Substitutions in an antibody Fv against a KEOPS complex subunit

The target is a KEOPS complex subunit from the TACK group of archaea, with this sequence: MRIEAEITLTCDNEKEAEAISMAVSPDNLVTPKELIIETRIMDSNVITLIEYQGEKIATFISTMDDLLDCISTAERAISVINKSMHF

The starting design is an antibody Fv: VH: QVQLQQSGSEMARPGASVKLPCKASGDTINNFRLHWVKQRHGHGPEWIGNIITLSGSANYAEKFKNKVTLTVDRSSRTVYMHLSRLTSEDSAVYYCTRTDLFEKKSYWGQGTSLTVSS VL: DILMTQTPLSLPVSLGDQASISCRSSQNLEDDFGIIYLEWYLQRPGQSPKLLIYKVSNRASGVPDRFSGSGSGTDFTLKISRVEAEDLGIYYCFQDANTPPTFGGGTKLEIK

Each chain is numbered sequentially, without an antibody numbering scheme. Antibody residues are labelled heavy or light, and unlabelled residues belong to the target. All structures and effects on binding are computed, and none has been tested by experiment.

The starting Fv lies across the target's strands. In the third heavy-chain loop, heavy F102 rests on E38, T39, R40, I47 and L49, and heavy L101 on E38, L49 and E51. Heavy D100 and heavy E103 form salt bridges with R40, although the former also sits near the acidic E38. Heavy R33 pairs with E51 and hydrogen-bonds to the E34 backbone, while heavy I52 covers E34 and I36. Light Y37 and light D96 meet R2, and light K55 pairs with E4. Each variant is made from the best design so far, called the template, and compared with it.

1. Heavy R33H, heavy I52Y and light D96W together come out far behind in the prediction. The variant has no reliable pose, so its contacts are unknown. Removing the charges that pair with E51 and R2 is a plausible cause.

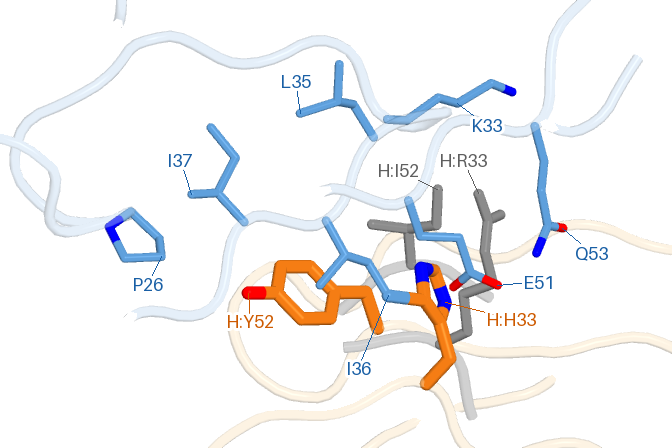
Heavy R33H and heavy I52Y near I36, E51 and Q53, with old side chains gray, new ones orange and target residues blue. Here and below, any dashes link polar atoms that lie close in one sampled model; a bond that most other predictions lack is treated as absent in the text.

2. With heavy N30H, heavy S57D and heavy L101H, predicted affinity is much lower. In the template, heavy N30 hydrogen-bonds to D27, heavy S57 touches K33, and heavy L101 lies against L49 and its acidic neighbors. The variant's placement is too uncertain to show which change matters.

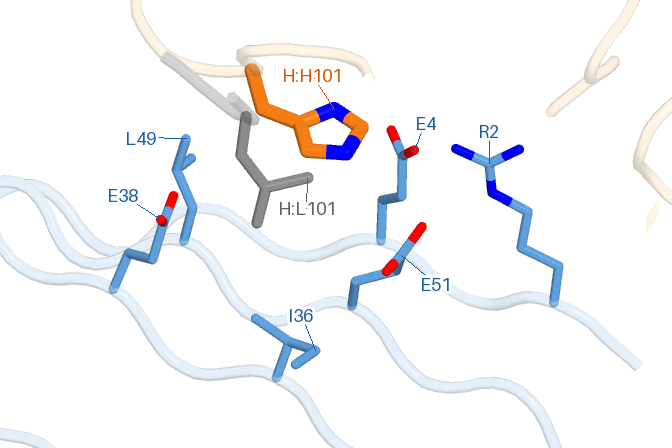
Heavy L101H beside E38, L49 and E51.

3. The variant carrying heavy T99S, light F33I and light Y37R is expected to be a weaker binder. Of the replaced residues, only light Y37 makes substantial contact, against R2. An arginine there might repel R2, but no dependable pose supports the idea.

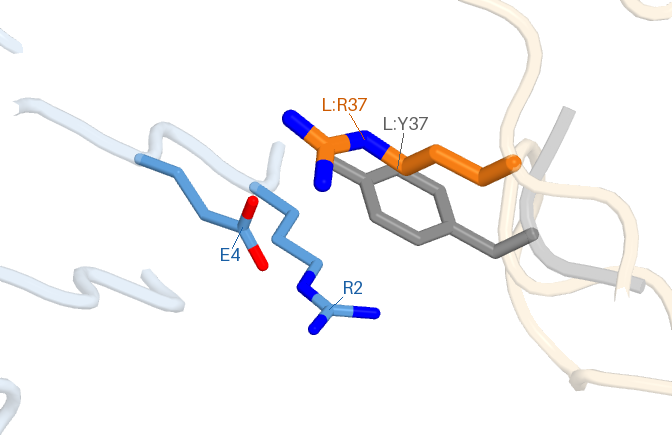
Light Y37R beside R2 and E4.

4. Light D32P with light N98Y leaves predicted affinity about the same. The proline reaches M1, whereas light position 98 makes no lasting contact before or after. New hydrogen bonds elsewhere bring no clear benefit, and the starting design remains the template.

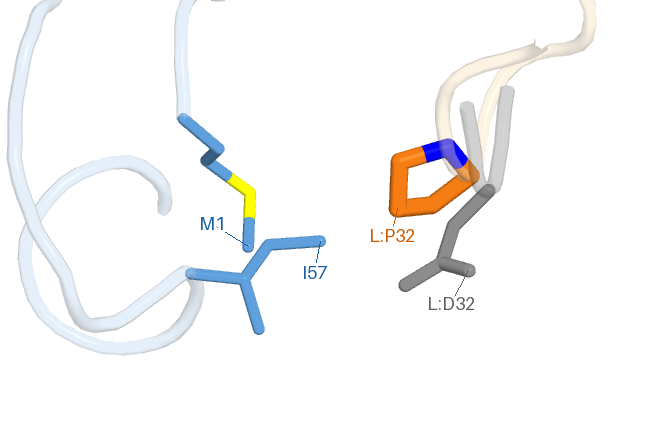
Light D32P near M1 and I57, with the old binder laid onto the new pose.

5. Light D31N, light A97V and light N98Y come out ahead in the prediction and enter the template. Where light D31 only grazes R2, the asparagine hydrogen-bonds to its backbone and touches M1. Light V97 gains a backbone-to-backbone hydrogen bond with R2, light Y98 now meets M1, and light F33 settles against the helical I57 and F60. A closer fit around the target's first strand probably explains the gain, though no single substitution can be credited.

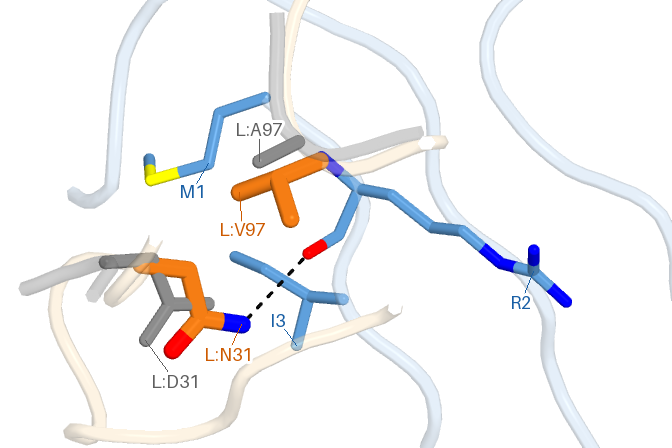
Light D31N and light A97V along M1, R2 and I3, with the old binder laid onto the new pose.

6. Heavy I52Y and heavy F102R lower the predicted affinity. The tyrosine keeps the contacts with K33 and I36 and adds a hydrogen bond to the K33 backbone. The arginine, however, gives up the phenylalanine's hydrophobic partners I47 and L49 and puts a positive charge beside R40, which loses its salt bridge to heavy E103. That disruption seems the likelier cause.

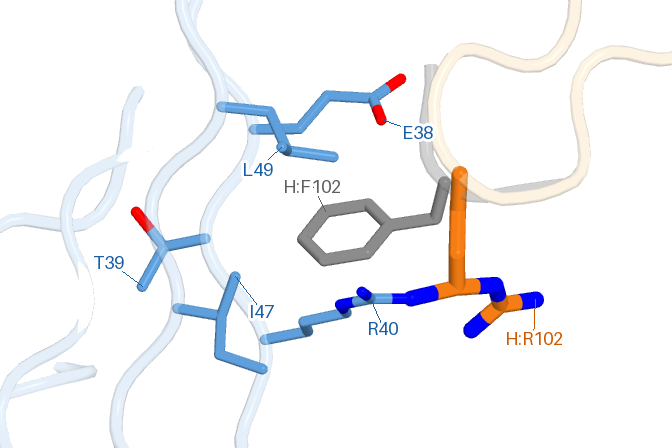
Heavy F102R among R40, I47 and L49.

7. Heavy N31S, heavy L101F and heavy F102L finish about level with the template in the prediction and are not kept. Heavy position 31 stays marginal, and heavy F101 holds E51 while trading E38 and L49 for E4. Heavy L102 retains R40, I47 and L49, suggesting that this patch accepts a hydrophobic side chain without a ring.

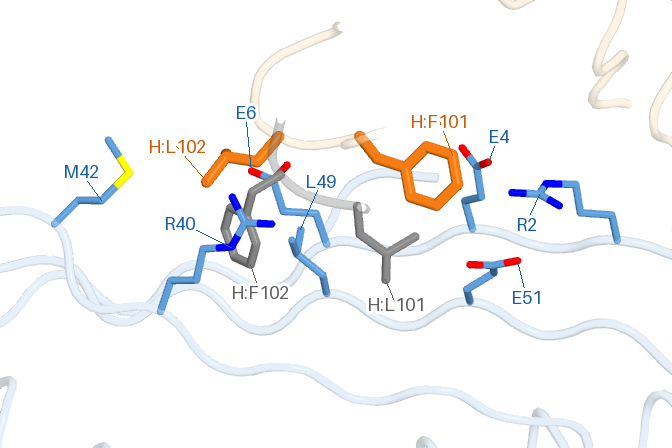
Heavy F102L and heavy L101F near E4, R40, L49 and E51.

8. With heavy I29V and light P101S, predicted affinity is much higher, and this variant becomes the template. Direct contacts do not explain it: neither original residue steadily touches the target, and afterward only the valine brushes R40. Elsewhere, heavy N31 gains a hydrogen bond to E38, heavy N50 gains one to Q53, and heavy D100 no longer crowds E38. The substitutions may act indirectly by reseating the loops.

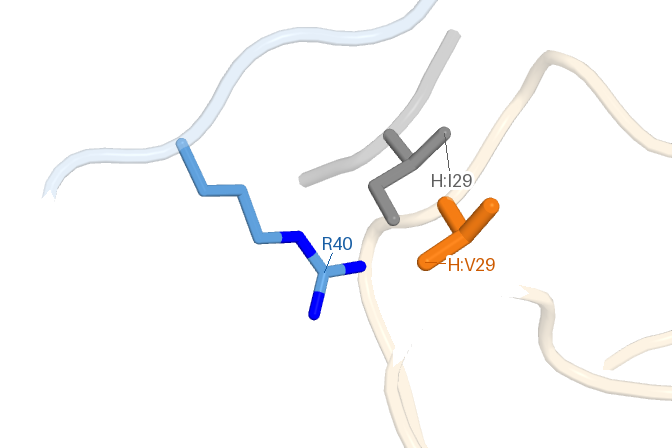
Heavy I29V near R40.

9. Heavy N31D combined with light V97I falls far behind in the prediction. The isoleucine preserves the backbone bond to R2. The aspartate still touches I36 but loses the hydrogen bond to E38, as expected when an amide donor becomes a carboxylate. Heavy D100 also approaches E38 again, and hydrogen bonds to Q53 disappear. Excess negative charge near E38 probably contributes.

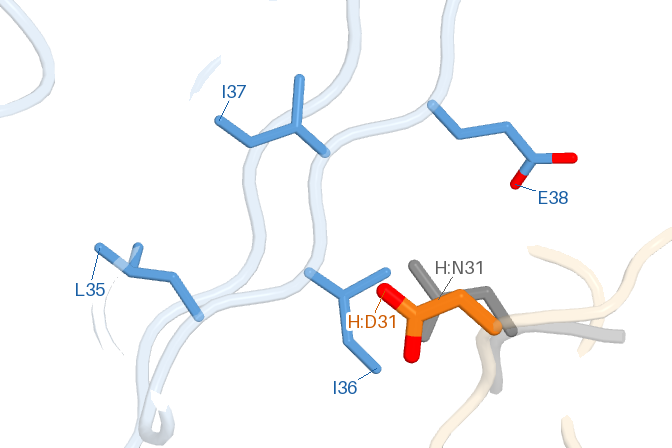
Heavy N31D beside I36 and E38.

10. Light D32R, light Y37H and light D96N are expected to make a much weaker binder. The arginine keeps the contacts with M1 and I57. The histidine bonds to R2 but lacks the tyrosine's contact with I3 and hydrogen bond to the E4 backbone, while neutral light N96 cannot form the salt bridge to R2. These losses likely loosen the hold on the first strand.

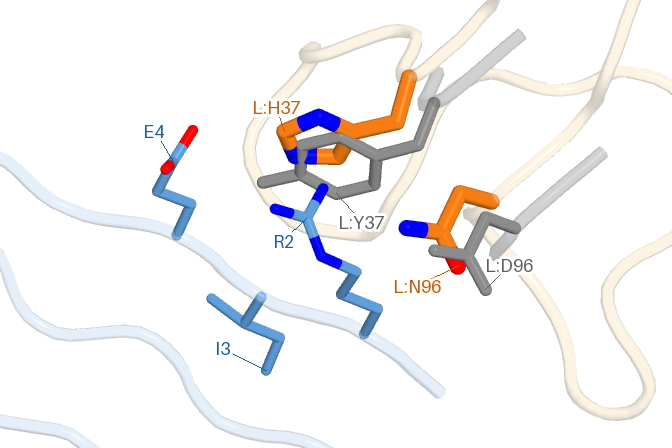
Light Y37H and light D96N along R2, I3 and E4.

11. Heavy F32Y, heavy A58T and light I35G raise the predicted affinity and are carried forward. Their own contacts offer little explanation: heavy position 32 still skims I36, heavy position 58 has no steady partner, and the glycine gives up most of the contact with F87. The benefit may arise elsewhere, as heavy K104 pairs with E6, heavy L101 reaches E4 and heavy N59 meets Q53.

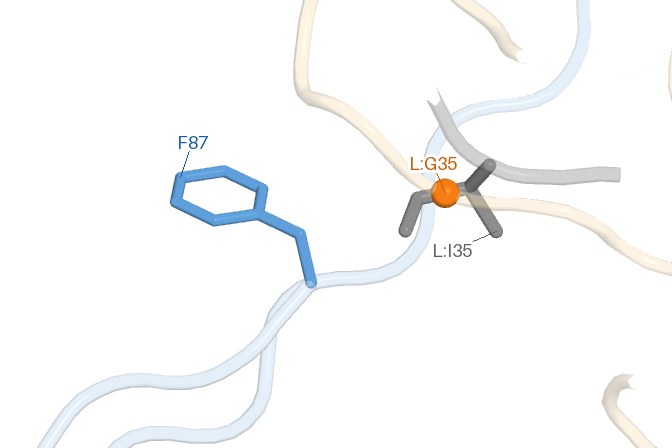
Light I35G next to F87.

12. The prediction places heavy S55V, light D32E and light F33M behind the template. Valine lacks the hydroxyl of heavy S55, and the hydrogen bond to the K33 backbone goes. The glutamate preserves contact with M1 and I57. Methionine keeps I3, F60 and F87 but misses I57 and I61, so it may fill this hydrophobic patch less fully than phenylalanine.

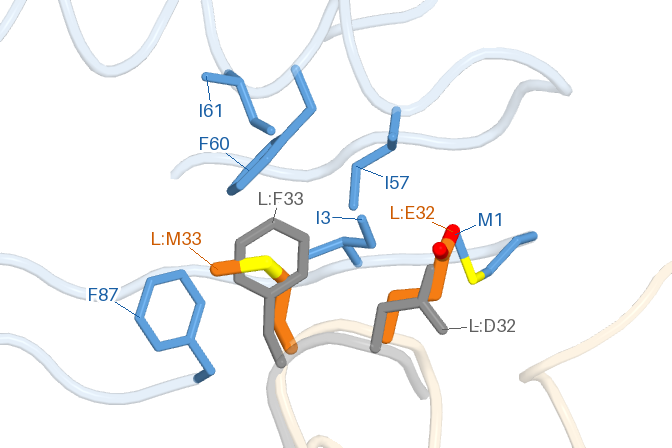
Light F33M and light D32E among M1, I3, I57, F60, I61 and F87.

13. Predicted affinity is lower for heavy V29L, heavy N31G and heavy S55M. The leucine loses only a glancing contact with R40. Glycine removes the amide that bonds to E38, and methionine touches K33 without bonding to its backbone. Heavy S57 picks up a bond to that backbone, but apparently does not offset the losses.

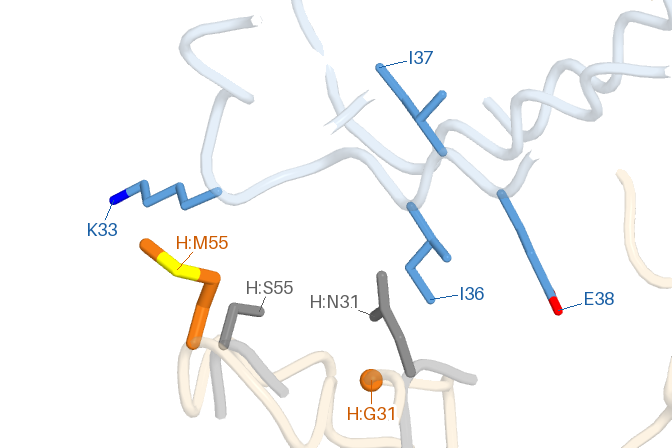
Heavy N31G and heavy S55M near K33, I36 and E38.

14. A variant with heavy F102D, light F33W and light V97W comes out far behind in the prediction. The Fv adopts a different pose: heavy D102 meets Q53 rather than the I47 and L49 patch, and both tryptophans lie against V30, away from the former partners of those positions. Charge on a hydrophobic patch and extra bulk in the light chain may each disfavor the original fit.

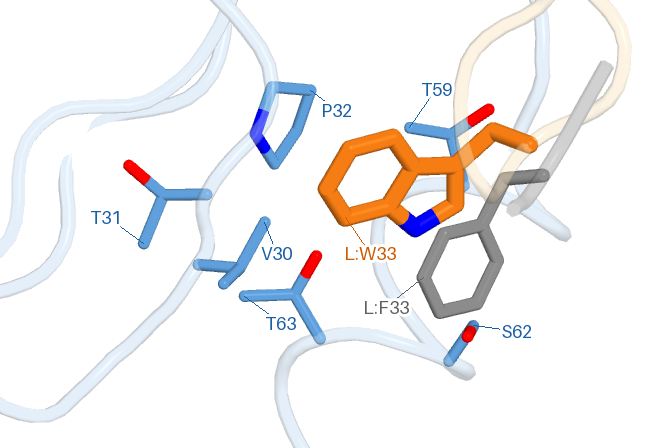
Light F33W near V30, T31, P32 and T59, with the old binder laid onto the new pose.

15. Heavy D100S, light N31G and light A60Y give a much lower predicted affinity. None of the new residues makes steady contact. The serine forfeits the salt bridge to R40, and the glycine loses both M1 and the bond to the R2 backbone. Since light A60 has no contact to lose, the other substitutions are the likelier causes.

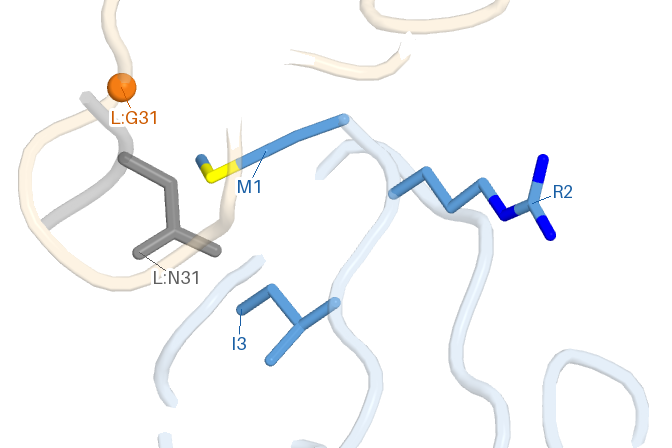
Light N31G beside M1, R2 and I3.

16. With heavy S55G and heavy N59G, the Fv is expected to be a weaker binder. The first substitution removes the contact and hydrogen bond with K33, and the second the contact with Q53. Heavy N50 also lets go of Q53. Besides removing side chains, the glycines may make this loop too flexible.

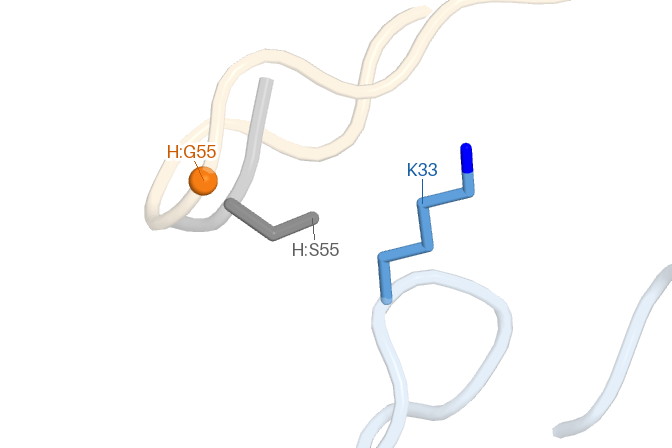
Heavy S55G next to K33.

17. Predicted affinity drops sharply with heavy I52L, light Y37L and light D96N. Heavy L52 keeps E34 and I36 and adds L35. Light L37 loses I3 and the bond to the E4 backbone, and light N96 loses the R2 salt bridge. The echo of variant 10 points to these light-chain positions, without separating their effects.

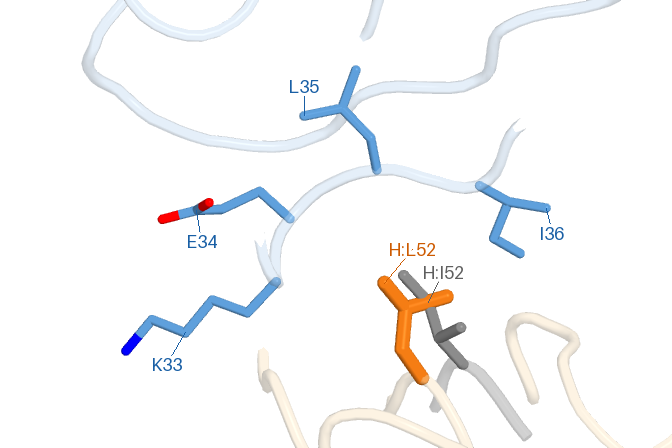
Heavy I52L along K33, E34, L35 and I36.

18. Heavy L101R and light T99V make no clear difference to predicted affinity and are not adopted. The arginine gives up the leucine's contact with E51 but forms a salt bridge to E4, touches L49 and bonds to the I50 backbone. The valine touches Q53 without the threonine's hydrogen bond, and heavy K104 and light K55 lose their salt bridges to E6 and E4. Gains and losses appear to cancel.

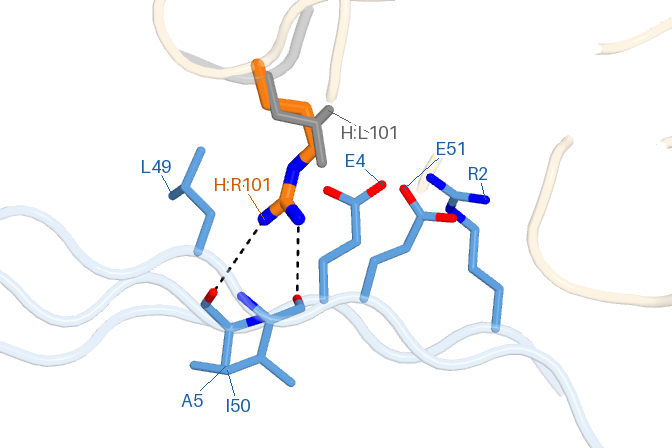
Heavy L101R among E4, L49, I50 and E51.

The best design is variant 11, which comes out far ahead of the start in the prediction and has a confidently modelled interface. Its heavy chain carries I29V, F32Y and A58T, and its light chain D31N, I35G, A97V, N98Y and P101S.

Its sequence is: VH: QVQLQQSGSEMARPGASVKLPCKASGDTVNNYRLHWVKQRHGHGPEWIGNIITLSGSTNYAEKFKNKVTLTVDRSSRTVYMHLSRLTSEDSAVYYCTRTDLFEKKSYWGQGTSLTVSS VL: DILMTQTPLSLPVSLGDQASISCRSSQNLENDFGGIYLEWYLQRPGQSPKLLIYKVSNRASGVPDRFSGSGSGTDFTLKISRVEAEDLGIYYCFQDVYTPSTFGGGTKLEIK

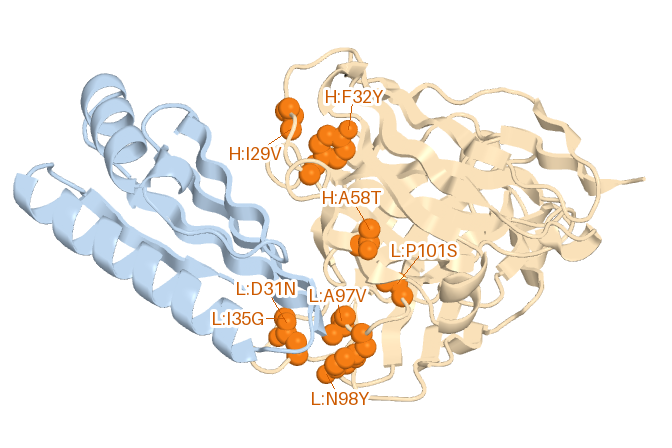
The final complex, with the target pale blue, the binder pale orange and side chains that differ from the start shown as orange spheres.

Against this target, the predictions favor hydrophobic side chains on two patches, surrounded by matched polar groups. Light F33 suits the patch of I3, I57, F60, I61 and F87, and variants with isoleucine, methionine or tryptophan there all fall behind. Heavy position 102 covers I47 and L49 with phenylalanine, or perhaps leucine, while variants with either charge there lose ground. Heavy position 101 is more permissive, appearing to tolerate phenylalanine or arginine.

Along the first strand, the predictions favor an amide at light N31, a tyrosine at light Y37, an acid at light D96 facing R2, and backbone pairing through light V97. On the heavy chain, they favor a neutral hydrogen-bond donor at heavy N31 for E38, a small hydroxyl side chain at heavy S55 for the K33 backbone, and complementary charges at heavy R33, heavy D100 and heavy K104 for E51, R40 and E6.

The changes to avoid are more negative charge near E38, more positive charge near R40, and glycine in place of a hydrogen-bonding side chain. Positions with little direct contact are worth exploring, since predicted gains can arise there too. Because every variant combines substitutions, these preferences for single positions remain inferences.